# Substitutions in a minibinder against ferredoxin

The target is ferredoxin: MTKYKVTYDRDGCISAAACVAVNAKWWVLDAADGRANLLNAEKNPETGLFEVIIGEGELAAMKAAAEVCPVLIIHIYNAETGEQVF

The starting minibinder is: FEEEIVKYIVYATRRFPFDEEVRKKNFKLVLAMQNGASDKEIMRLFDEFIDAVMKADEEDALLNN

Predicted starting complex, target first:
Amino acid sequence: MTKYKVTYDRDGCISAAACVAVNAKWWVLDAADGRANLLNAEKNPETGLFEVIIGEGELAAMKAAAEVCPVLIIHIYNAETGEQVF
Amino acid sequence: FEEEIVKYIVYATRRFPFDEEVRKKNFKLVLAMQNGASDKEIMRLFDEFIDAVMKADEEDALLNN
Repeated sequence: MTKYKVTYDRDGCISAAACVAVNAKWWVLDAADGRANLLNAEKNPETGLFEVIIGEGELAAMKAAAEVCPVLIIHIYNAETGEQVF
Repeated sequence: FEEEIVKYIVYATRRFPFDEEVRKKNFKLVLAMQNGASDKEIMRLFDEFIDAVMKADEEDALLNN
């Protein structure tokens, strides 16, 4: 089963909220600062990026969220090979 | 979320990602849907969102003439 790593630069979020609208399973708005949170993600202390591993069944919806982000701060990689797939 | 509402959110985000009123109304609408607001409240916020998008469309049309 192919796994994917999603990375998210939360500091770059402009509160567009479209990622939540298209993928509410993995994205929620934080009412405190208006930025999106990637659920179950952990912040990588070396990069400052939030990261989560998803299964291949989640890829299409996560790509939809990444695509609608107007500042393109959501990226997706093959977790086994490191190949960037979005 | 309601499929028709999501279509308009995607449209507005792609067309007017930096229009302040569109973004503000979009945020309020999505937050309300996330929090399980009533259908009546969601439709009210959707109407306000559509008004903001229509105004952005009008302003864009004038600038491109």

Every structure and effect described here comes from computational prediction, and none has been confirmed by experiment.

## Mutant 1: N65→Q

N65→Q, at the binder's C-terminus, ranks higher than the starting design and becomes the baseline. Glutamine keeps the amide and adds a methylene, but neither residue makes a lasting contact with ferredoxin, so the contacts do not explain the gain.

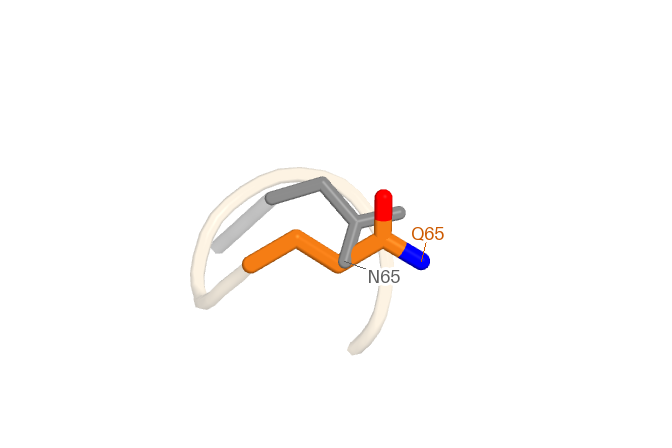
Binder N65→Q, with the old side chain in gray and the new in orange; target residues, blue in close-ups, are too distant to appear here. Only one of the repeated predictions is pictured each time, with dashes for its possible hydrogen bonds; some don't hold up in repeat predictions, and the text doesn't count them.

## Mutant 2: V6→L and F27→M

Combining V6→L in helix 1 with F27→M in helix 2 is predicted to be very damaging. Binder F27 rests against target S15, L29 and G34, whereas the flexible methionine only grazes that patch. Binder V6 meets target A21 and V22, but leucine keeps only A21, and binder F1 loses its hold on target V20, A21 and A24. Packing suffers in both places, so neither substitution can take the blame alone.

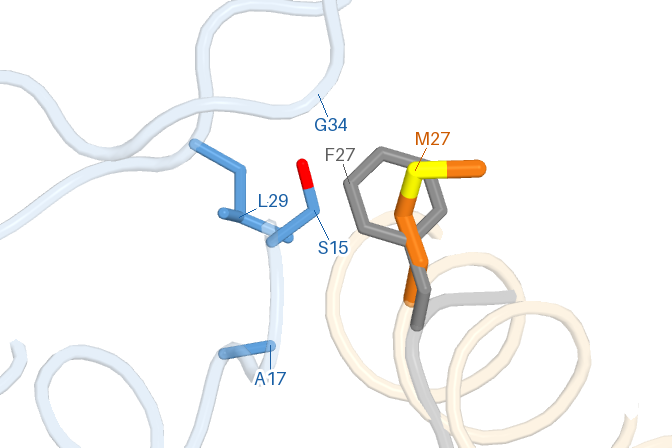
Binder F27→M beside target S15, A17, L29 and G34.

## Mutant 3: F1→N and Q34→Y

With F1→N at the N-terminus and Q34→Y in helix 2, the design ranks far lower. In the baseline, binder F1 covers target V20, A21 and A24, while binder Q34 lies against target V28 and L29 and hydrogen-bonds to the L29 backbone. The mutant cannot be placed reliably on the target, so its contacts are unknown. Losing either the nonpolar ring or the hydrogen-bonding amide could matter.

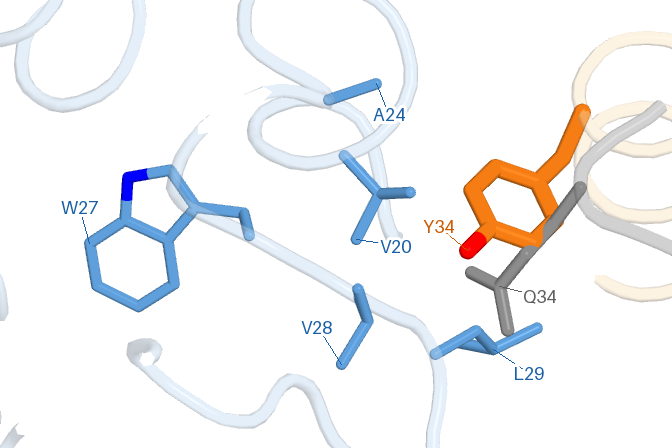
Binder Q34→Y with target V20, A24, W27, V28 and L29.

## Mutant 4: V6→K and F18→L

V6→K together with F18→L, in the loop after helix 1, is predicted to be highly damaging. Binder F18 reaches target I14 and V71, but the smaller leucine finds no consistent partner. The lysine brings a charge to a nonpolar patch and keeps target A21 without V22, and binder F1 again loses its contacts. Either loss of hydrophobic coverage could account for the drop.

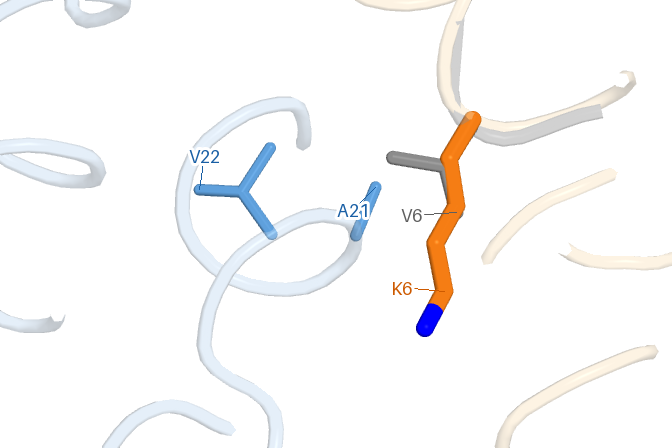
Binder V6→K next to target A21 and V22.

## Mutant 5: Q34→Y

On its own, Q34→Y ranks far below the baseline. Once more there is no trustworthy binding arrangement, so this substitution is enough to cause trouble without F1→N, whose own effect remains unknown. A bulky, rigid tyrosine probably cannot reproduce glutamine's fit against the target V28–L29 strand or its backbone hydrogen bond.

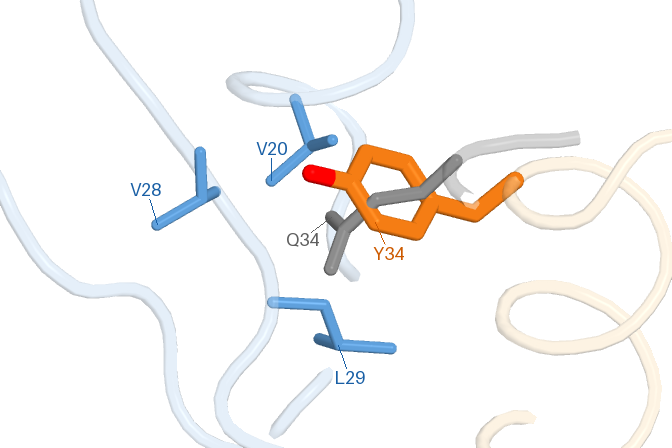
Binder Q34→Y with target V20, V28 and L29.

## Mutant 6: N26→T and L31→F

The helix 2 pair N26→T and L31→F is predicted to be strongly advantageous, and both join the baseline. Binder L31 touches only target L29, while phenylalanine extends to target A31 as well. Binder N26 hydrogen-bonds to the backbone of target A16; threonine gives that up and just brushes A16 and A17. Elsewhere, binder T13 gains target V68, and binder P17 eases off target P70.

The ring's broader nonpolar coverage is a plausible source of the gain, although the pairing prevents assigning credit. The hydrogen bond to target A16 is evidently dispensable in this combination.

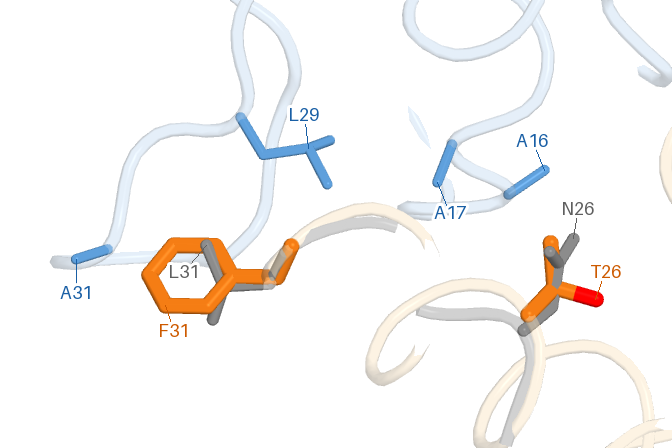
Binder L31→F and N26→T with target A16, A17, L29 and A31.

## Mutant 7: V30→L

V30→L, in helix 2, ranks far lower than the new baseline. Valine sits among target A17, V20 and L29, whereas leucine keeps A17 and trades the others for A21. Binder P17 regains target P70, but binder T13 loses target V68, and binder R23 loses its packing against target I14 and A16. Such scattered changes suggest that the longer side chain shifts how the whole binder sits, even though the chemistry looks conservative.

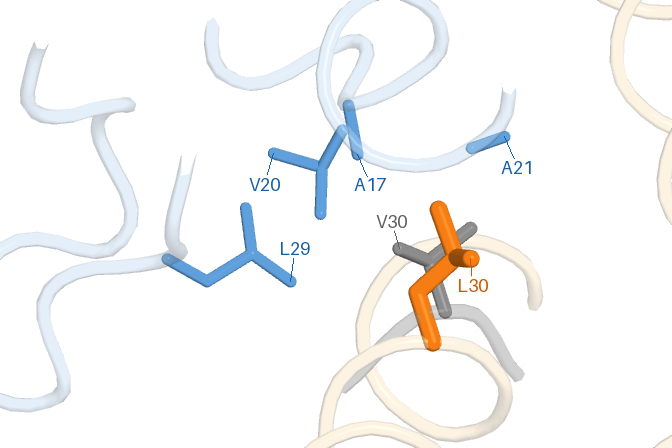
Binder V30→L among target A17, V20, A21 and L29.

## Mutant 8: Q34→N

Shortening the side chain with Q34→N is predicted to be severely damaging. Asparagine retains an amide but loses the hydrogen bond to the target L29 backbone and only skims the surrounding surface. Binder V30 picks up target A21, while binder F1 comes away from its patch. The amide apparently needs glutamine's full reach to be useful.

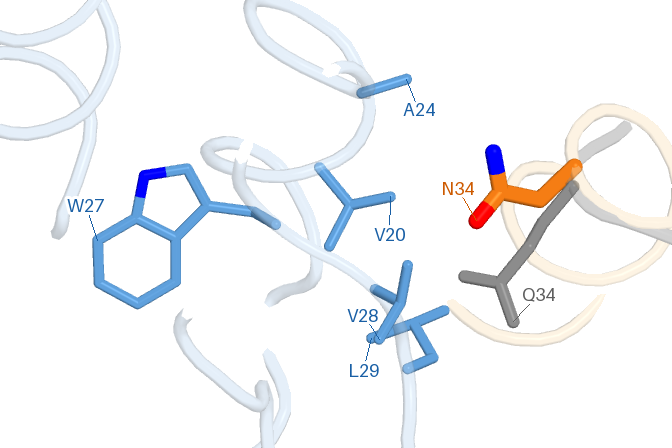
Binder Q34→N near target V20, A24, W27, V28 and L29.

## Mutant 9: F49→H and D57→E

F49→H and D57→E, both in helix 3, rank higher together and are carried forward. Neither position engages the target consistently, before or after. An indirect effect on the binder's own fold is conceivable, but the contacts offer no explanation and do not say which substitution matters.

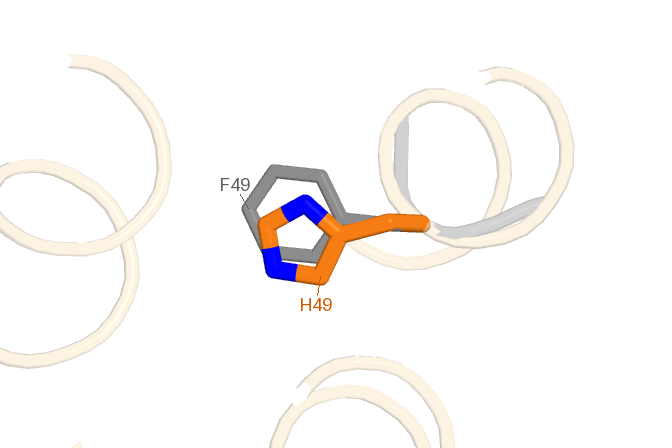
Binder F49→H, with no target residue near enough to be shown.

## Mutant 10: F27→S and V30→I

Pairing F27→S with V30→I is predicted to be damaging. Serine makes a hydrogen bond to the backbone of target S15 but gives up the ring's packing against target S15, L29 and G34. Isoleucine, β-branched like valine, preserves target A17, V20 and L29 and adds A21, while binder T13 loses target V68. The new hydrogen bond may be poor compensation for an aromatic surface, though isoleucine's extra bulk could also contribute.

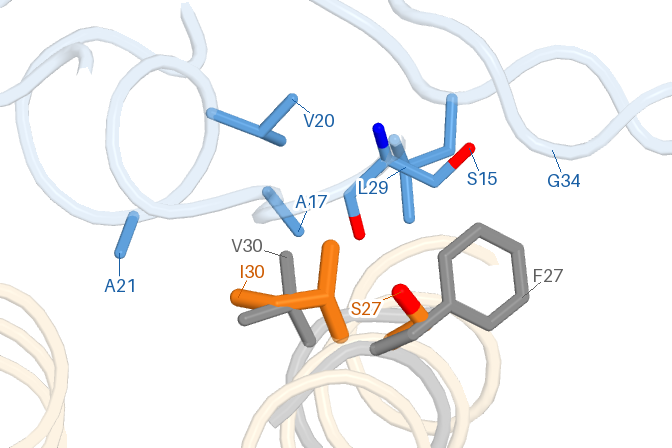
Binder V30→I and F27→S with target S15, A17, V20, A21, L29 and G34.

## Mutant 11: Q34→I

The Q34→I mutant ranks much lower. Isoleucine makes nonpolar contact with target V20 and L29, but it loses V28 and has no side-chain group to bond with the L29 backbone. Binder F1 also loses target V20, and binder V6 loses target A21. Taken with tyrosine and asparagine, this suggests that the site needs a slender, long side chain with a polar tip.

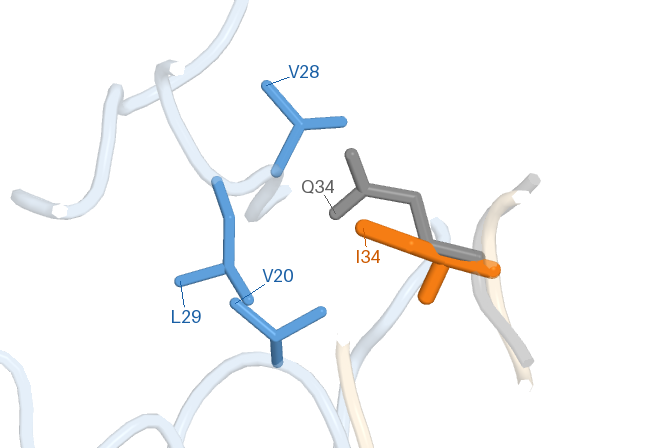
Binder Q34→I beside target V20, V28 and L29.

## Mutant 12: V6→A and R23→Y

V6→A plus R23→Y, in helix 2, is predicted to be very damaging. Binder R23 lies along target I14 and A16 and hydrogen-bonds to the I14 backbone; tyrosine preserves the packing but not the bond. Alanine at binder position 6 scarcely reaches target A21 and misses V22, and the binder F1 contacts disappear. The missing bond and the underfilled patch are both reasonable suspects.

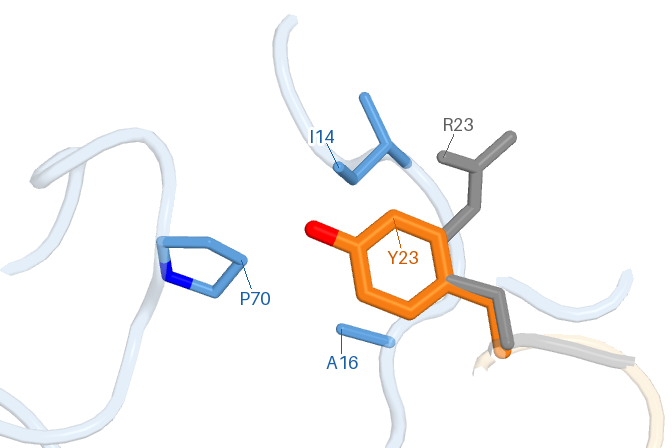
Binder R23→Y with target I14, A16 and P70.

## Mutant 13: F31→M

F31→M is predicted to be tolerated, ranking about level with the baseline, which keeps F31. Methionine stays against target L29 but lets go of target A31. That contact therefore seems to matter little by itself, which cautions against using it to explain the whole gain in mutant 6.

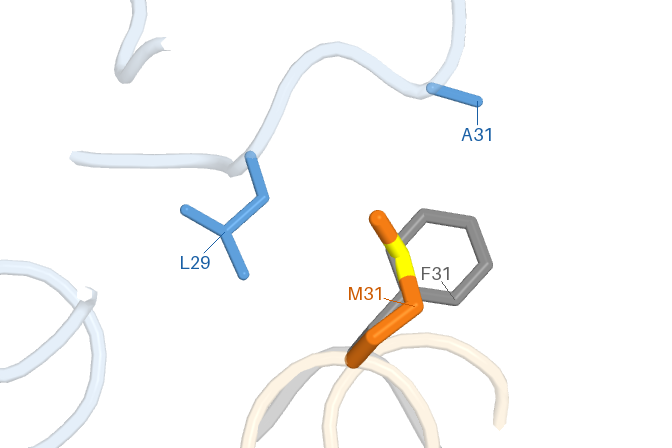
Binder F31→M next to target L29 and A31.

## Mutant 14: V6→M and P17→K

The design carrying V6→M and the loop substitution P17→K ranks lower. Methionine holds target V22 but loses A21, and binder F1 disengages again. Binder P17 has only glancing contact with target I14 and P70, while lysine settles against P70. The cost could come from a poorer fit at position 6, from losing proline's restraint on the loop, or from both.

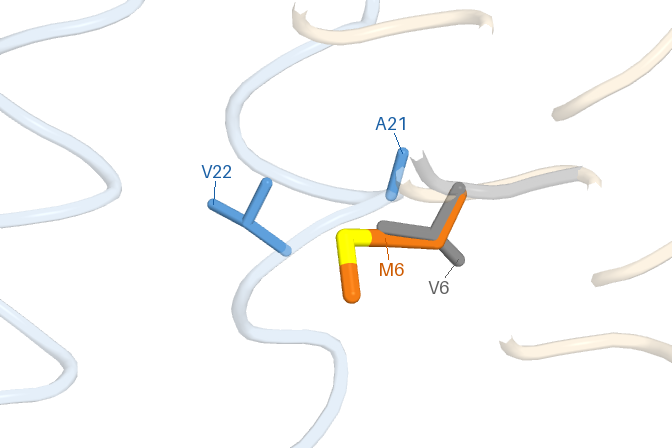
Binder V6→M beside target A21 and V22.

## Mutant 15: F18→Y and F31→S

Together, F18→Y and F31→S are predicted to be damaging. In this baseline binder F18 leans on target I14, whereas tyrosine leaves it and only brushes target P70 and V71. Serine at binder position 31 loses target A31 and hardly reaches L29. Both substitutions add polarity opposite nonpolar side chains, which may explain the decline.

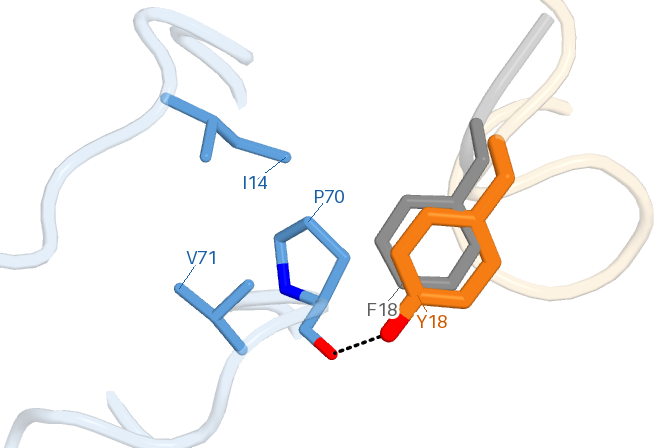
Binder F18→Y near target I14, P70 and V71.

## Mutant 16: F27→Y and F31→Y

F27→Y with F31→Y is predicted to be tolerated; the rank is essentially unchanged, and the baseline stays. Binder Y27 keeps target S15, L29 and G34 and adds A17, while binder Y31 keeps target L29 and A31. Both sites seem to have room for a hydroxyl while the rings continue to cover the same surface.

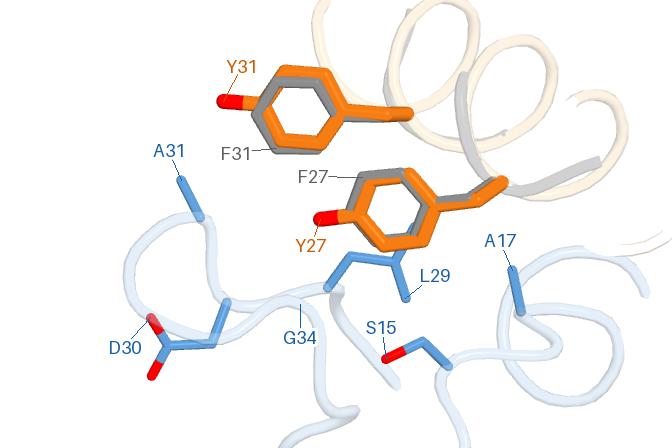
Binder F27→Y and F31→Y with target S15, A17, L29, D30, A31 and G34.

## Mutant 17: V6→L and F31→D

V6→L combined with F31→D ranks far lower. Leucine again keeps target A21 without V22, and binder F1 loses its patch. Aspartate makes only marginal contact with target L29, and a carboxylate is likely costly beside that greasy side chain. New contacts do not rescue the design, even though binder V30 reaches target A21 and binder Q34 hydrogen-bonds to the target W27 backbone.

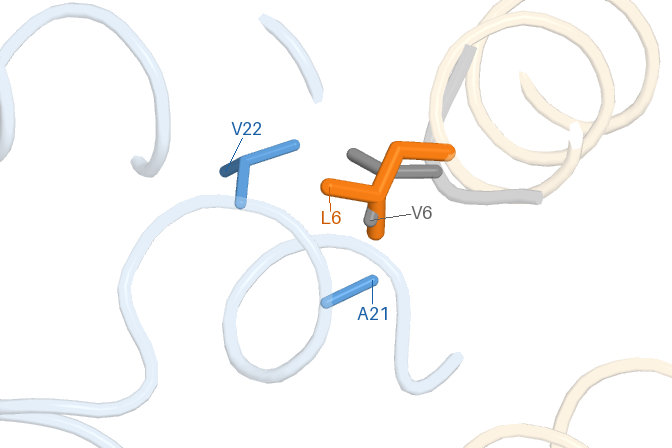
Binder V6→L against target A21 and V22.

## Mutant 18: V6→A and F27→M

V6→A alongside F27→M is predicted to be strongly damaging. Alanine retains only a faint contact with target A21, methionine sits loosely over target S15, A17, L29 and G34, and binder F1 comes off the target. As in mutant 2, staying hydrophobic appears insufficient when the shapes change.

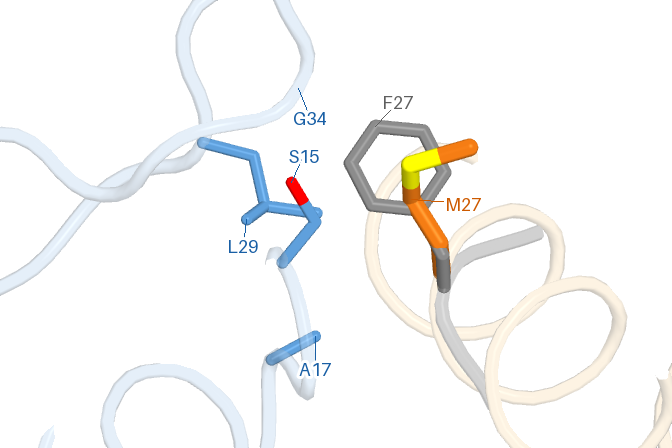
Binder F27→M over target S15, A17, L29 and G34.

## The resulting design

The best design is mutant 9, which carries N26→T, L31→F, F49→H, D57→E and N65→Q. It ranks far higher than the starting design, and its interface is predicted with confidence.

Its sequence is: FEEEIVKYIVYATRRFPFDEEVRKKTFKLVFAMQNGASDKEIMRLFDEHIDAVMKAEEEDALLNQ

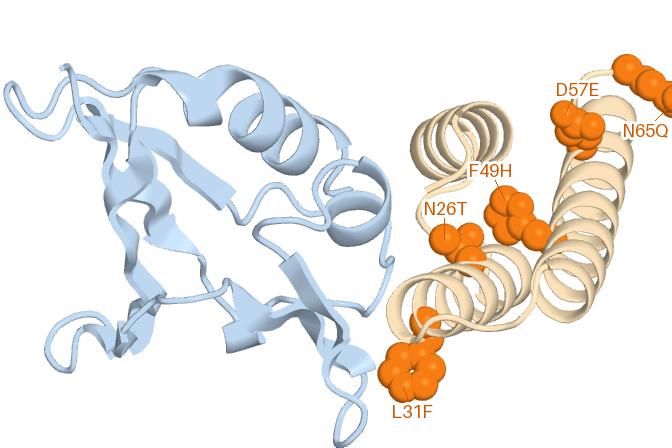
The whole final complex, with ferredoxin in pale blue, the binder in pale orange and the side chains that differ from the start as orange spheres.

## What this ferredoxin wants from a binder

The predictions favor closely fitted nonpolar packing, supported by hydrogen bonds to the target backbone. Binder helix 2 gathers around target L29, with an aromatic ring at binder position 27, a compact valine at 30, a large side chain such as phenylalanine, methionine or tyrosine at 31, and glutamine at 34. Binder V30 and Q34 have the clearest support, because single substitutions there rank far lower.

Elsewhere, the predictions favor keeping binder V6 against target A21 and V22, binder F1 over target V20, A21 and A24, and binder F18 and R23 at target I14. These preferences rest on paired substitutions, although every mutant that replaces V6 ranks lower and loses the F1 contacts. Binder I9, V10 and T13 together cover target A18, A21, V68 and P70, but alternatives there are untested.

The predictions argue against replacing binder Q34, placing leucine at 30, removing the ring at 27, or putting a small polar or acidic residue at 31. Positions away from the interface can also improve the ranking, for reasons the contacts do not reveal.